Substitutions in an antibody Fv designed against D-3-phosphoglycerate dehydrogenase

The starting design was an antibody Fv modelled against bacterial D-3-phosphoglycerate dehydrogenase, with all six CDR loops meeting a charged surface of helices, strands and loops. All structures were predicted, and every outcome reflects a computed assessment of the interface rather than a measurement.

Target sequence: MAKVSLEKDKIKFLLVEGVHQKALESLRAAGYTNIEFHKGALDDEQLKESIRDAHFIGLRSRTHLTEDVINAAEKLVAIGCFCIGTNQVDLDAAAKRGIPGI

Starting design: VH: EVQLVESGAEVKKPGSSVKVSCKASGGTFSVYYYSWVRQAPGQGLEWMGRIKPYTGIIRYAQKFQGRVTITADESTSTAYMELSSLRSEDTAVYYCARRGLGLMYWILAYWGQGTTVTVSS VL: QSALTQPASVSGSLGQSVTISCTGTSSNIGGDDYVSWYQQHPGKAPNLMIYDDLRAPGVSNRFSGSKSGNTASLTISGLQAEDEADYYCSSRAGGLTQVFGGGTKLTVL

Here is the predicted structure of the unmutated complex.
Amino acid sequence: MAKVSLEKDKIKFLLVEGVHQKALESLRAAGYTNIEFHKGALDDEQLKESIRDAHFIGLRSRTHLTEDVINAAEKLVAIGCFCIGTNQVDLDAAAKRGIPGI
Amino acid sequence: EVQLVESGAEVKKPGSSVKVSCKASGGTFSVYYYSWVRQAPGQGLEWMGRIKPYTGIIRYAQKFQGRVTITADESTSTAYMELSSLRSEDTAVYYCARRGLGLMYWILAYWGQGTTVTVSS
Amino acid sequence: QSALTQPASVSGSLGQSVTISCTGTSSNIGGDDYVSWYQQHPGKAPNLMIYDDLRAPGVSNRFSGSKSGNTASLTISGLQAEDEADYYCSSRAGGLTQVFGGGTKLTVL
Repeated sequence: MAKVSLEKDKIKFLLVEGVHQKALESLRAAGYTNIEFHKGALDDEQLKESIRDAHFIGLRSRTHLTEDVINAAEKLVAIGCFCIGTNQVDLDAAAKRGIPGI
Repeated sequence: EVQLVESGAEVKKPGSSVKVSCKASGGTFSVYYYSWVRQAPGQGLEWMGRIKPYTGIIRYAQKFQGRVTITADESTSTAYMELSSLRSEDTAVYYCARRGLGLMYWILAYWGQGTTVTVSS
Repeated sequence: QSALTQPASVSGSLGQSVTISCTGTSSNIGGDDYVSWYQQHPGKAPNLMIYDDLRAPGVSNRFSGSKSGNTASLTISGLQAEDEADYYCSSRAGGLTQVFGGGTKLTVL
């Protein structure tokens, strides 16, 4: 097992609402294996558990990153928003954490 | 390649406990979900619980809450399931299972060979 | 009773098709998440066959999965003798837990 492979295994991608097959293919091609994929949105309890160790989250319109959820995201460094606008993301809470939104 | 190798068969007396091990290889042990599933003779599959070693998050099926303890040892890449206060109806094959790449935690892509536990007086 | 209901047994003749149902509720099968299907031959560990409508690696295209409403279905076409096995569906459950169906024994005639 290569050292680079171990480091990539520790970088977690959380992809919800079926976001999307090309993202999965690209991540796998780059050697990332720690991918948690959900076809639907997660309720609040599930989202807080899954996002706790995630470095990246990809989401669509049904997922709301409230201040409470963002505070639970202990390792989050980037948010990929696959919808029009970012109104479901608490931009003030994300900005306080230095987390860029797309 | 992913492999899950479980400990050997056990014969136990009622009232005792059993601890089954599941040594994992292939990938970084701590970042995956590991589930325990049992199957009594002639019966169906029964999910017992799971652990994610990296976060330490553990979930138990309500039926086993209070009797099952699931742990993991990162230094040996081994997950454990301990069932206490054994009864004859705990006679079963105990499987460990791991989720696959890019799958949700309940989609069990890799399975151990199973550990037969027999509880008899 | 299992939280997911499967028929206890189904049968079909060589070369025919069979469908195994798995019925739950809107909170599990009826939700957006995948339903998975496992095949188990006697004395062997279960083997993942299908998740949602996708086949696990190495699984024959004779196996397909679908769901509608609160019912998931596993269809096996072109039945072969080796398809004789027990089949289990599985889904997410409340509290971030998991459930299996009661299992279906497939007999190939």

Numbering is sequential along each chain, not by an antibody scheme. Heavy-chain CDR-H1 lay against target Asp9 and Asn34. In CDR-H2, heavy-chain Arg50 and Arg59 formed salt bridges with target Glu49, and heavy-chain Lys52 paired with target Asp53. CDR-H3 ran along the target from Thr33 to His38, while the light chain reached target Lys39, Gly40, Gln46 and Arg62. Each mutant was compared with the parent sequence, meaning the best design at that point, and its substitutions were kept only if it ranked better.

Heavy-chain K52W ranked worse than the parent sequence. This CDR-H2 lysine had formed a salt bridge with target Asp53, despite the like charge of target Lys12 nearby. The mutant could not be placed reliably, but a bulky, neutral indole would presumably forfeit that pairing.

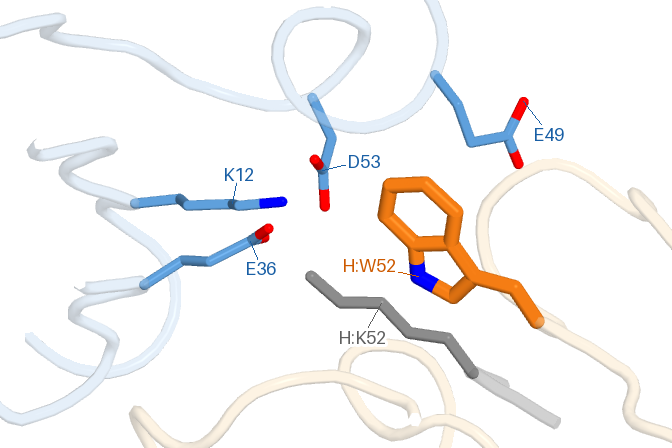
Heavy-chain K52W, with the old side chain in gray, the new one in orange, and target Lys12, Glu36, Glu49 and Asp53 in blue. Each close-up shows one of several predicted models, with close polar atoms joined by dashes; a bond that most other predictions lack is treated as absent in the text.

Heavy-chain L101K, in CDR-H3, made binding less likely, by the model. The leucine had rested on target Thr33, with its backbone hydrogen-bonded to target Arg28. No dependable pose emerged for the mutant; a positive charge close to that arginine may have been unfavorable.

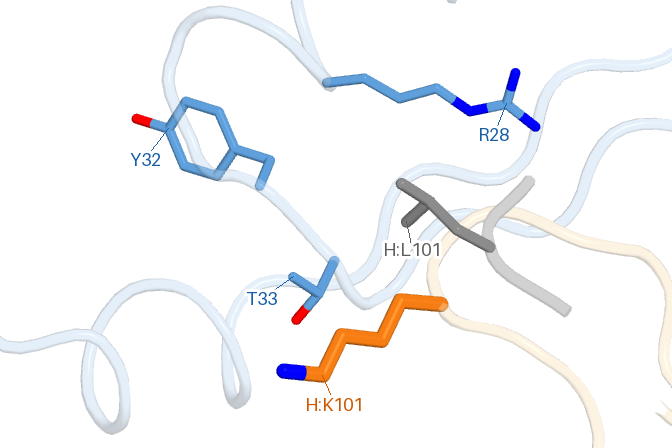
Heavy-chain L101K beside target Arg28, Tyr32 and Thr33.

With heavy-chain R59S, the design ranked worse. The CDR-H2 arginine had paired with Glu49 on a target helix. Serine is short and uncharged, so loss of the salt bridge is a plausible cause, although the mutant's placement was uncertain.

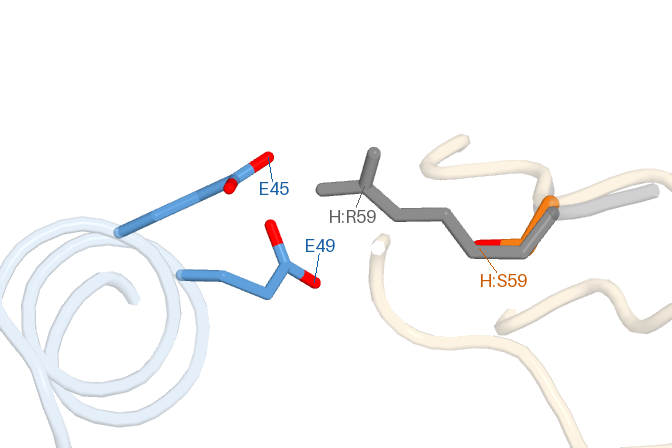
Heavy-chain R59S with target Glu45 and Glu49.

The heavy-chain T28N mutant ranked below the parent sequence. In CDR-H1, the threonine had hydrogen-bonded to target Asp9 through both backbone and side chain. Asparagine can also form hydrogen bonds, and without a trustworthy pose the contacts did not explain the decline.

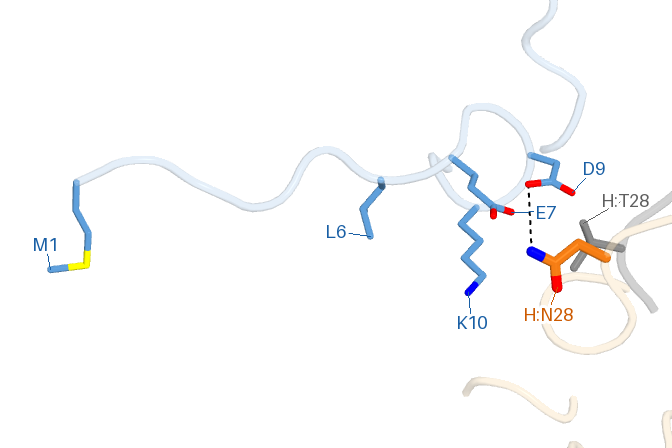
Heavy-chain T28N near target Glu7, Asp9 and Lys10.

Heavy-chain G27Y + W106N together with light-chain D52L ranked worse. Heavy-chain Gly27 had only grazed target Asp9, whereas heavy-chain Trp106 had packed against target His38 and light-chain Asp52 had formed a salt bridge with target Lys39. Removing the aromatic ring or the negative charge could have been costly, but the complex was poorly defined and no substitution was tested alone.

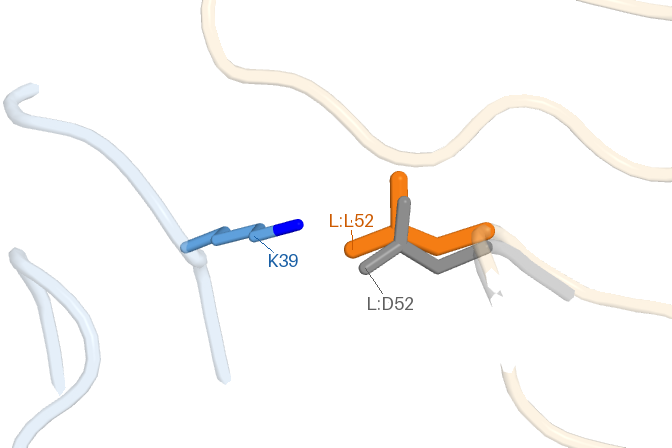
Light-chain D52L near target Lys39, with the mutant laid onto the earlier design's pose.

A mutant combining heavy-chain G27I + T28W with light-chain D52K was less likely to bind, by the model. It put bulky side chains where CDR-H1 had approached target Asp9, and reversed the charge that had paired with target Lys39. Either crowding or repulsion may have contributed; the prediction gave no reliable arrangement to inspect.

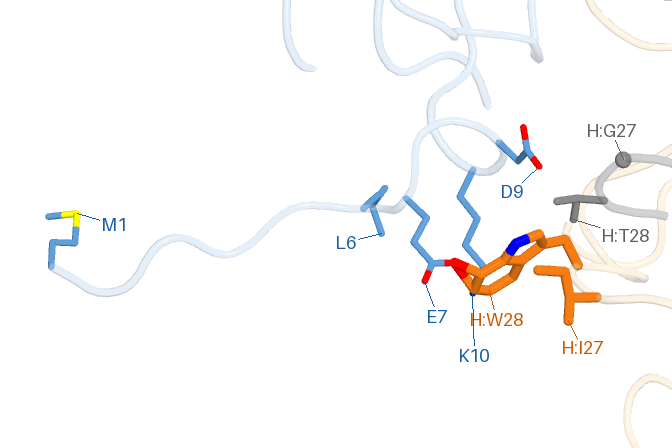
Heavy-chain G27I + T28W near target Leu6, Glu7, Asp9 and Lys10.

Heavy-chain Y54I ranked better and was carried forward. The CDR-H2 tyrosine had lain against target Asp53 and Lys75 and hydrogen-bonded to the latter, while isoleucine kept only the packing against Asp53. Lost contacts do not explain an improvement, though a more compact hydrophobic side chain may have let the loop settle more comfortably.

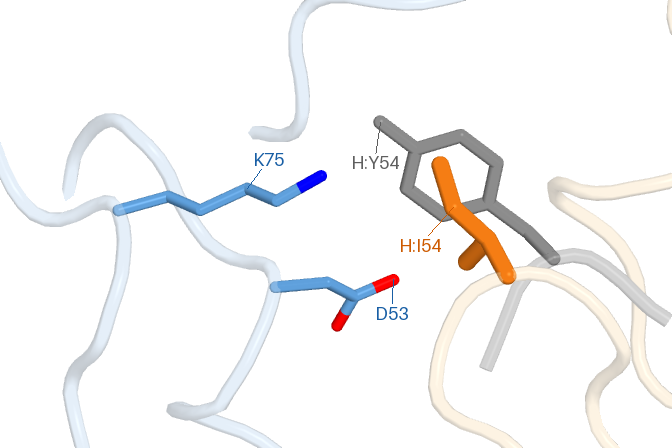
Heavy-chain Y54I with target Asp53 and Lys75.

Against this new parent sequence, heavy-chain V31Q ranked far worse. The CDR-H1 valine had nestled against target Lys10 and Asn34. With glutamine, the Fv had no well-defined position on the target, suggesting that a longer, polar side chain fitted this spot poorly.

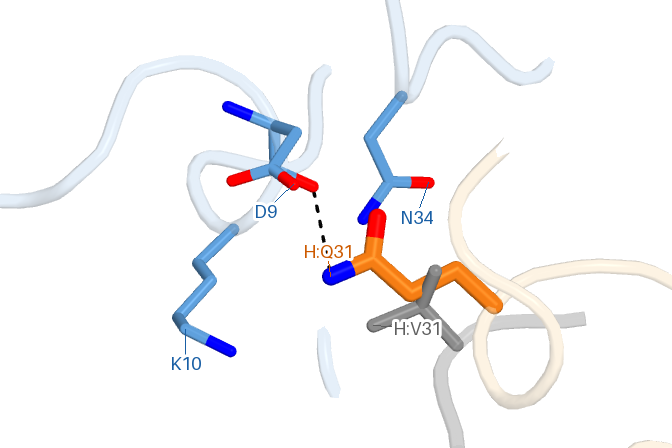
Heavy-chain V31Q beside target Asp9, Lys10 and Asn34.

Heavy-chain V31K left the design far less likely to bind, by the model. Valine's contacts with target Lys10 and Asn34 gave way to an uncertain pose. Like glutamine, lysine may have been too long, and it would also bring a positive charge toward target Lys10.

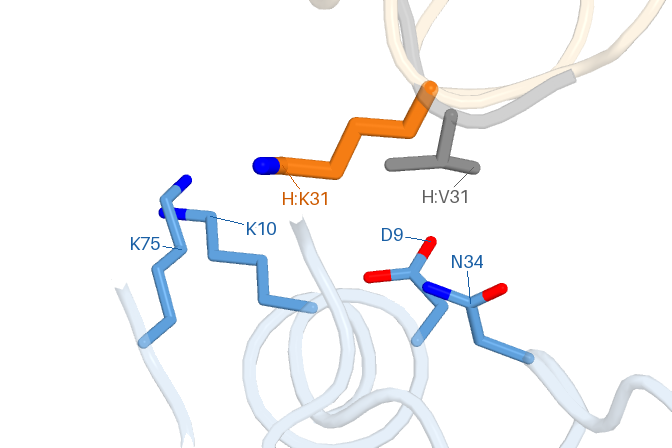
Heavy-chain V31K with target Asp9, Lys10, Asn34 and Lys75.

Heavy-chain Y105K, in CDR-H3, ranked about the same and was not kept. The tyrosine had packed against and hydrogen-bonded to target Gln46. Lysine instead formed salt bridges with target Glu36 and Glu49 and a hydrogen bond to target Ser50. Meanwhile, light-chain Arg92 traded its hydrogen bond to target Gln46 for a salt bridge with target Asp43. The new charge pairs may merely have offset the lost contacts and the cost of shedding water.

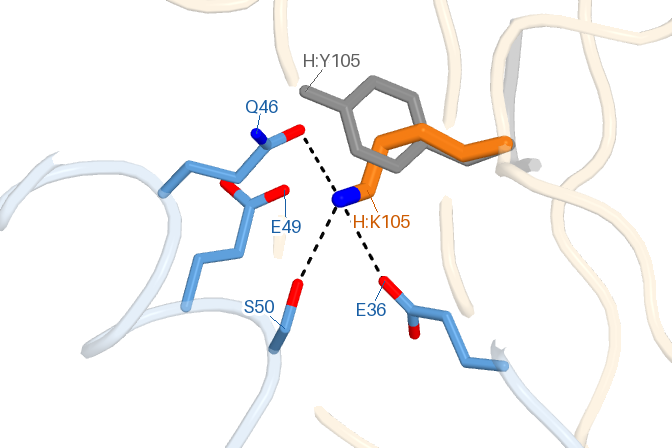
Heavy-chain Y105K among target Glu36, Gln46, Glu49 and Ser50.

The heavy-chain L103E mutant ranked better and became the parent sequence. At this CDR-H3 position, leucine and glutamate alike made only glancing contact with target Ile35. The substitution replaced a hydrophobic side chain with an acidic one, but the contacts offered no explanation for the gain.

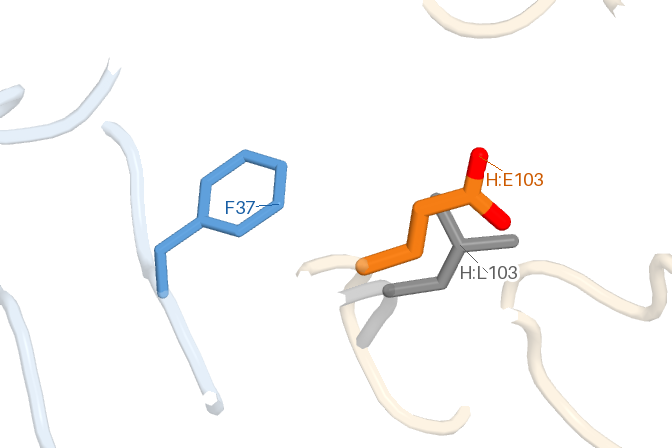
Heavy-chain L103E near target Phe37.

Heavy-chain V31S lowered the likelihood of binding, by the model. Serine hydrogen-bonded to the backbone of target Asp9 but gave up valine's packing against target Lys10 and Asn34. Taken with the glutamine and lysine mutants, this suggested a preference for a small nonpolar side chain, with a small polar one tolerated better than a long one.

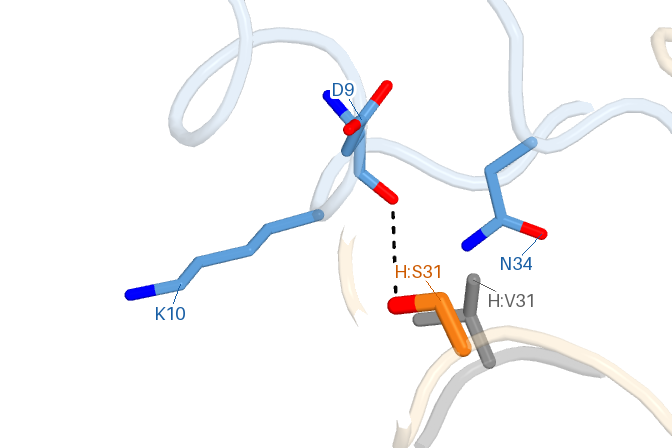
Heavy-chain V31S with target Asp9, Lys10 and Asn34.

Heavy-chain I54R ranked worse. Isoleucine had packed against target Asp53; arginine only brushed that residue and target Lys10, forming no salt bridge despite the available acid. Heavy-chain Thr28 gained a backbone hydrogen bond to target Asp9, which was evidently not enough. Compact packing seemed to suit this position better than either a long cation or the original aromatic ring.

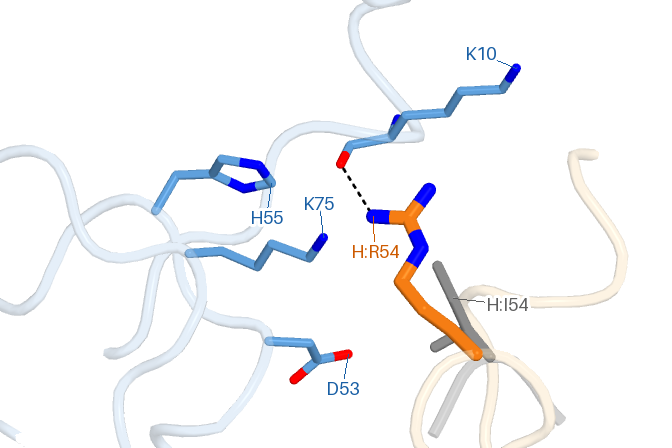
Heavy-chain I54R near target Lys10, Asp53, His55 and Lys75.

With light-chain L96F, in CDR-L3, the design ranked worse. Leucine had spanned Glu45, Gln46 and Glu49 along a target helix, and phenylalanine retained only the latter two. The flat, rigid ring may have followed the helical surface less closely than the branched side chain did.

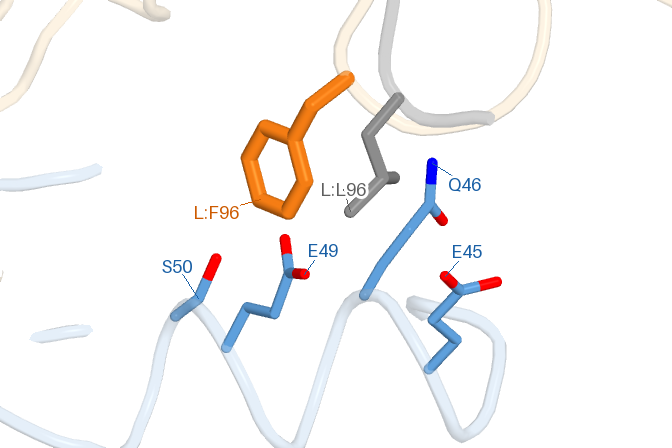
Light-chain L96F beside target Glu45, Gln46, Glu49 and Ser50.

Heavy-chain L101N with light-chain P57S + R92Y left the ranking essentially unchanged, and the parent sequence was retained. Heavy-chain Leu101 had by now only skimmed target Arg28, Thr33 and Ile35, whereas asparagine packed against Thr33. Light-chain Tyr92 rested on target Gln46 in place of the arginine's hydrogen bond, and light-chain position 57 had no consistent target contact with either residue. The substitutions may each have been neutral or may have cancelled out.

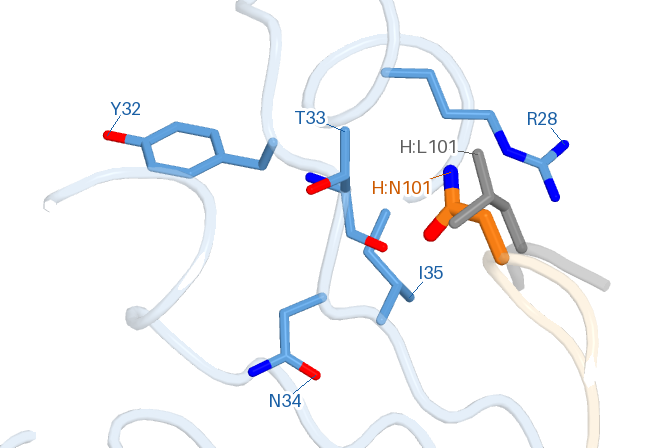
Heavy-chain L101N with target Arg28, Thr33, Asn34 and Ile35.

By the model, the heavy-chain I57K mutant was far less likely to bind. This CDR-H2 isoleucine had lain across target Glu49 and Arg52, and no convincing complex was obtained with lysine. Although lysine could in principle pair with the glutamate, lost hydrophobic packing and repulsion from the arginine may have mattered more.

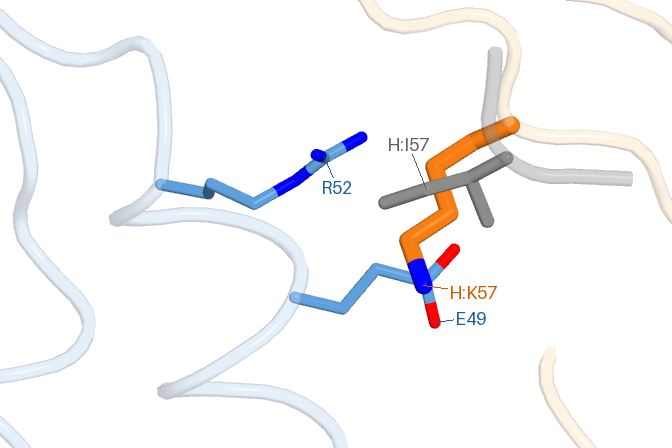
Heavy-chain I57K near target Glu49 and Arg52.

Heavy-chain T28E + Y33Q + L101S ranked far better, and all three substitutions were carried forward. Heavy-chain Glu28 lost the threonine's hydrogen bond to target Asp9 but stayed against target Lys10, whose charge it complemented. Heavy-chain Gln33, like the tyrosine before it, scarcely reached target Glu49. Heavy-chain Ser101 replaced leucine's marginal contacts with a hydrogen bond to the backbone of target Thr33.

Elsewhere in CDR-H3, heavy-chain Glu103 gained packing against target Leu24, heavy-chain Tyr105 came to rest on target Glu36, and heavy-chain Trp106 hydrogen-bonded to that same glutamate. Heavy-chain Met104 lost its packing against target His38. The loop may have become better seated along the target strand, but no single substitution could be credited.

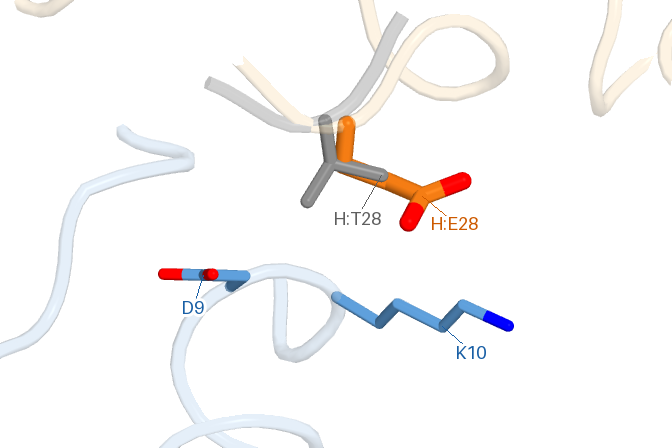
Heavy-chain T28E beside target Asp9 and Lys10.

Heavy-chain G102W ranked far worse than the updated parent sequence. The CDR-H3 glycine had made backbone-to-backbone hydrogen bonds with target Ile35 and Phe37; tryptophan lay against target Arg28 instead. Also lost were the salt bridge from heavy-chain Arg50 to target Glu49, the hydrogen bond from heavy-chain Ser101 to target Thr33, and the packing of heavy-chain Glu103 against target Leu24. Renewed contacts from heavy-chain Met104 and Tyr105 to target His38 and Gln46, respectively, did not compensate. Having no side chain probably allowed glycine to approach the strand closely enough to pair with it.

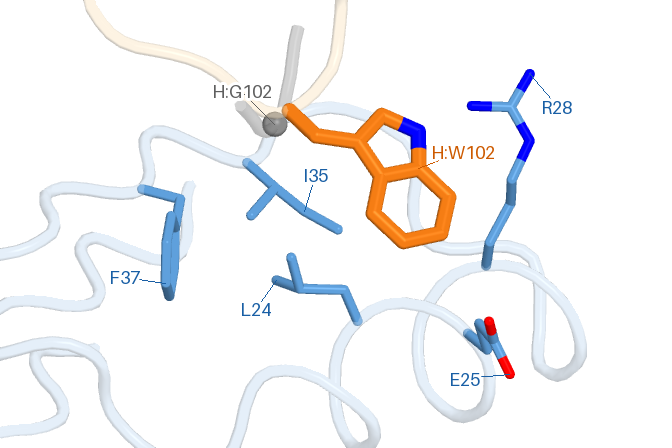
Heavy-chain G102W among target Leu24, Arg28, Ile35 and Phe37.

The best design overall carried heavy-chain T28E + Y33Q + Y54I + L101S + L103E and an unchanged light chain. It ranked far better than the starting design, and its interface was predicted with moderate confidence.

Final design: VH: EVQLVESGAEVKKPGSSVKVSCKASGGEFSVYQYSWVRQAPGQGLEWMGRIKPITGIIRYAQKFQGRVTITADESTSTAYMELSSLRSEDTAVYYCARRGSGEMYWILAYWGQGTTVTVSS VL: QSALTQPASVSGSLGQSVTISCTGTSSNIGGDDYVSWYQQHPGKAPNLMIYDDLRAPGVSNRFSGSKSGNTASLTISGLQAEDEADYYCSSRAGGLTQVFGGGTKLTVL

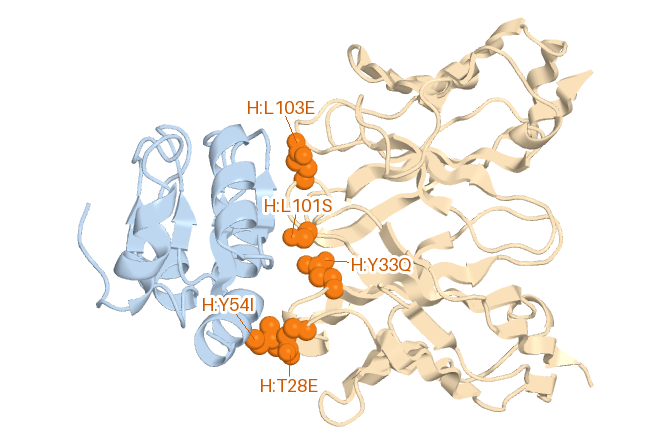
The whole final complex, with the target in pale blue, the binder in pale orange and the side chains that differ from the start as orange spheres.

Against this target, the predictions favored a CDR-H3 lying close along the strand. Heavy-chain Gly102 paired with the backbone of target Ile35 and Phe37, and heavy-chain Trp106 engaged target Glu36, His38 and Gln46. Glutamate was preferred to leucine at heavy-chain position 103. The small, polar heavy-chain Ser101 was favored together with heavy-chain Glu28 and Gln33, though only as a set.

Around that core, the predictions favored complementary charges: heavy-chain Arg50 and Arg59 for target Glu49, heavy-chain Lys52 for target Asp53, and light-chain Asp52 for target Lys39. Of these, heavy-chain Lys52 and Arg59 were supported by single substitutions. Even on so charged a surface, branched aliphatic side chains did best at heavy-chain positions 31, 54 and 57 and light-chain position 96. The predictions argued against bulk at heavy-chain position 102, against aromatic rings at heavy-chain positions 52 and 54 or light-chain position 96, and against long, positively charged side chains at heavy-chain positions 31, 54, 57 and 101, each of which lay near a target lysine or arginine.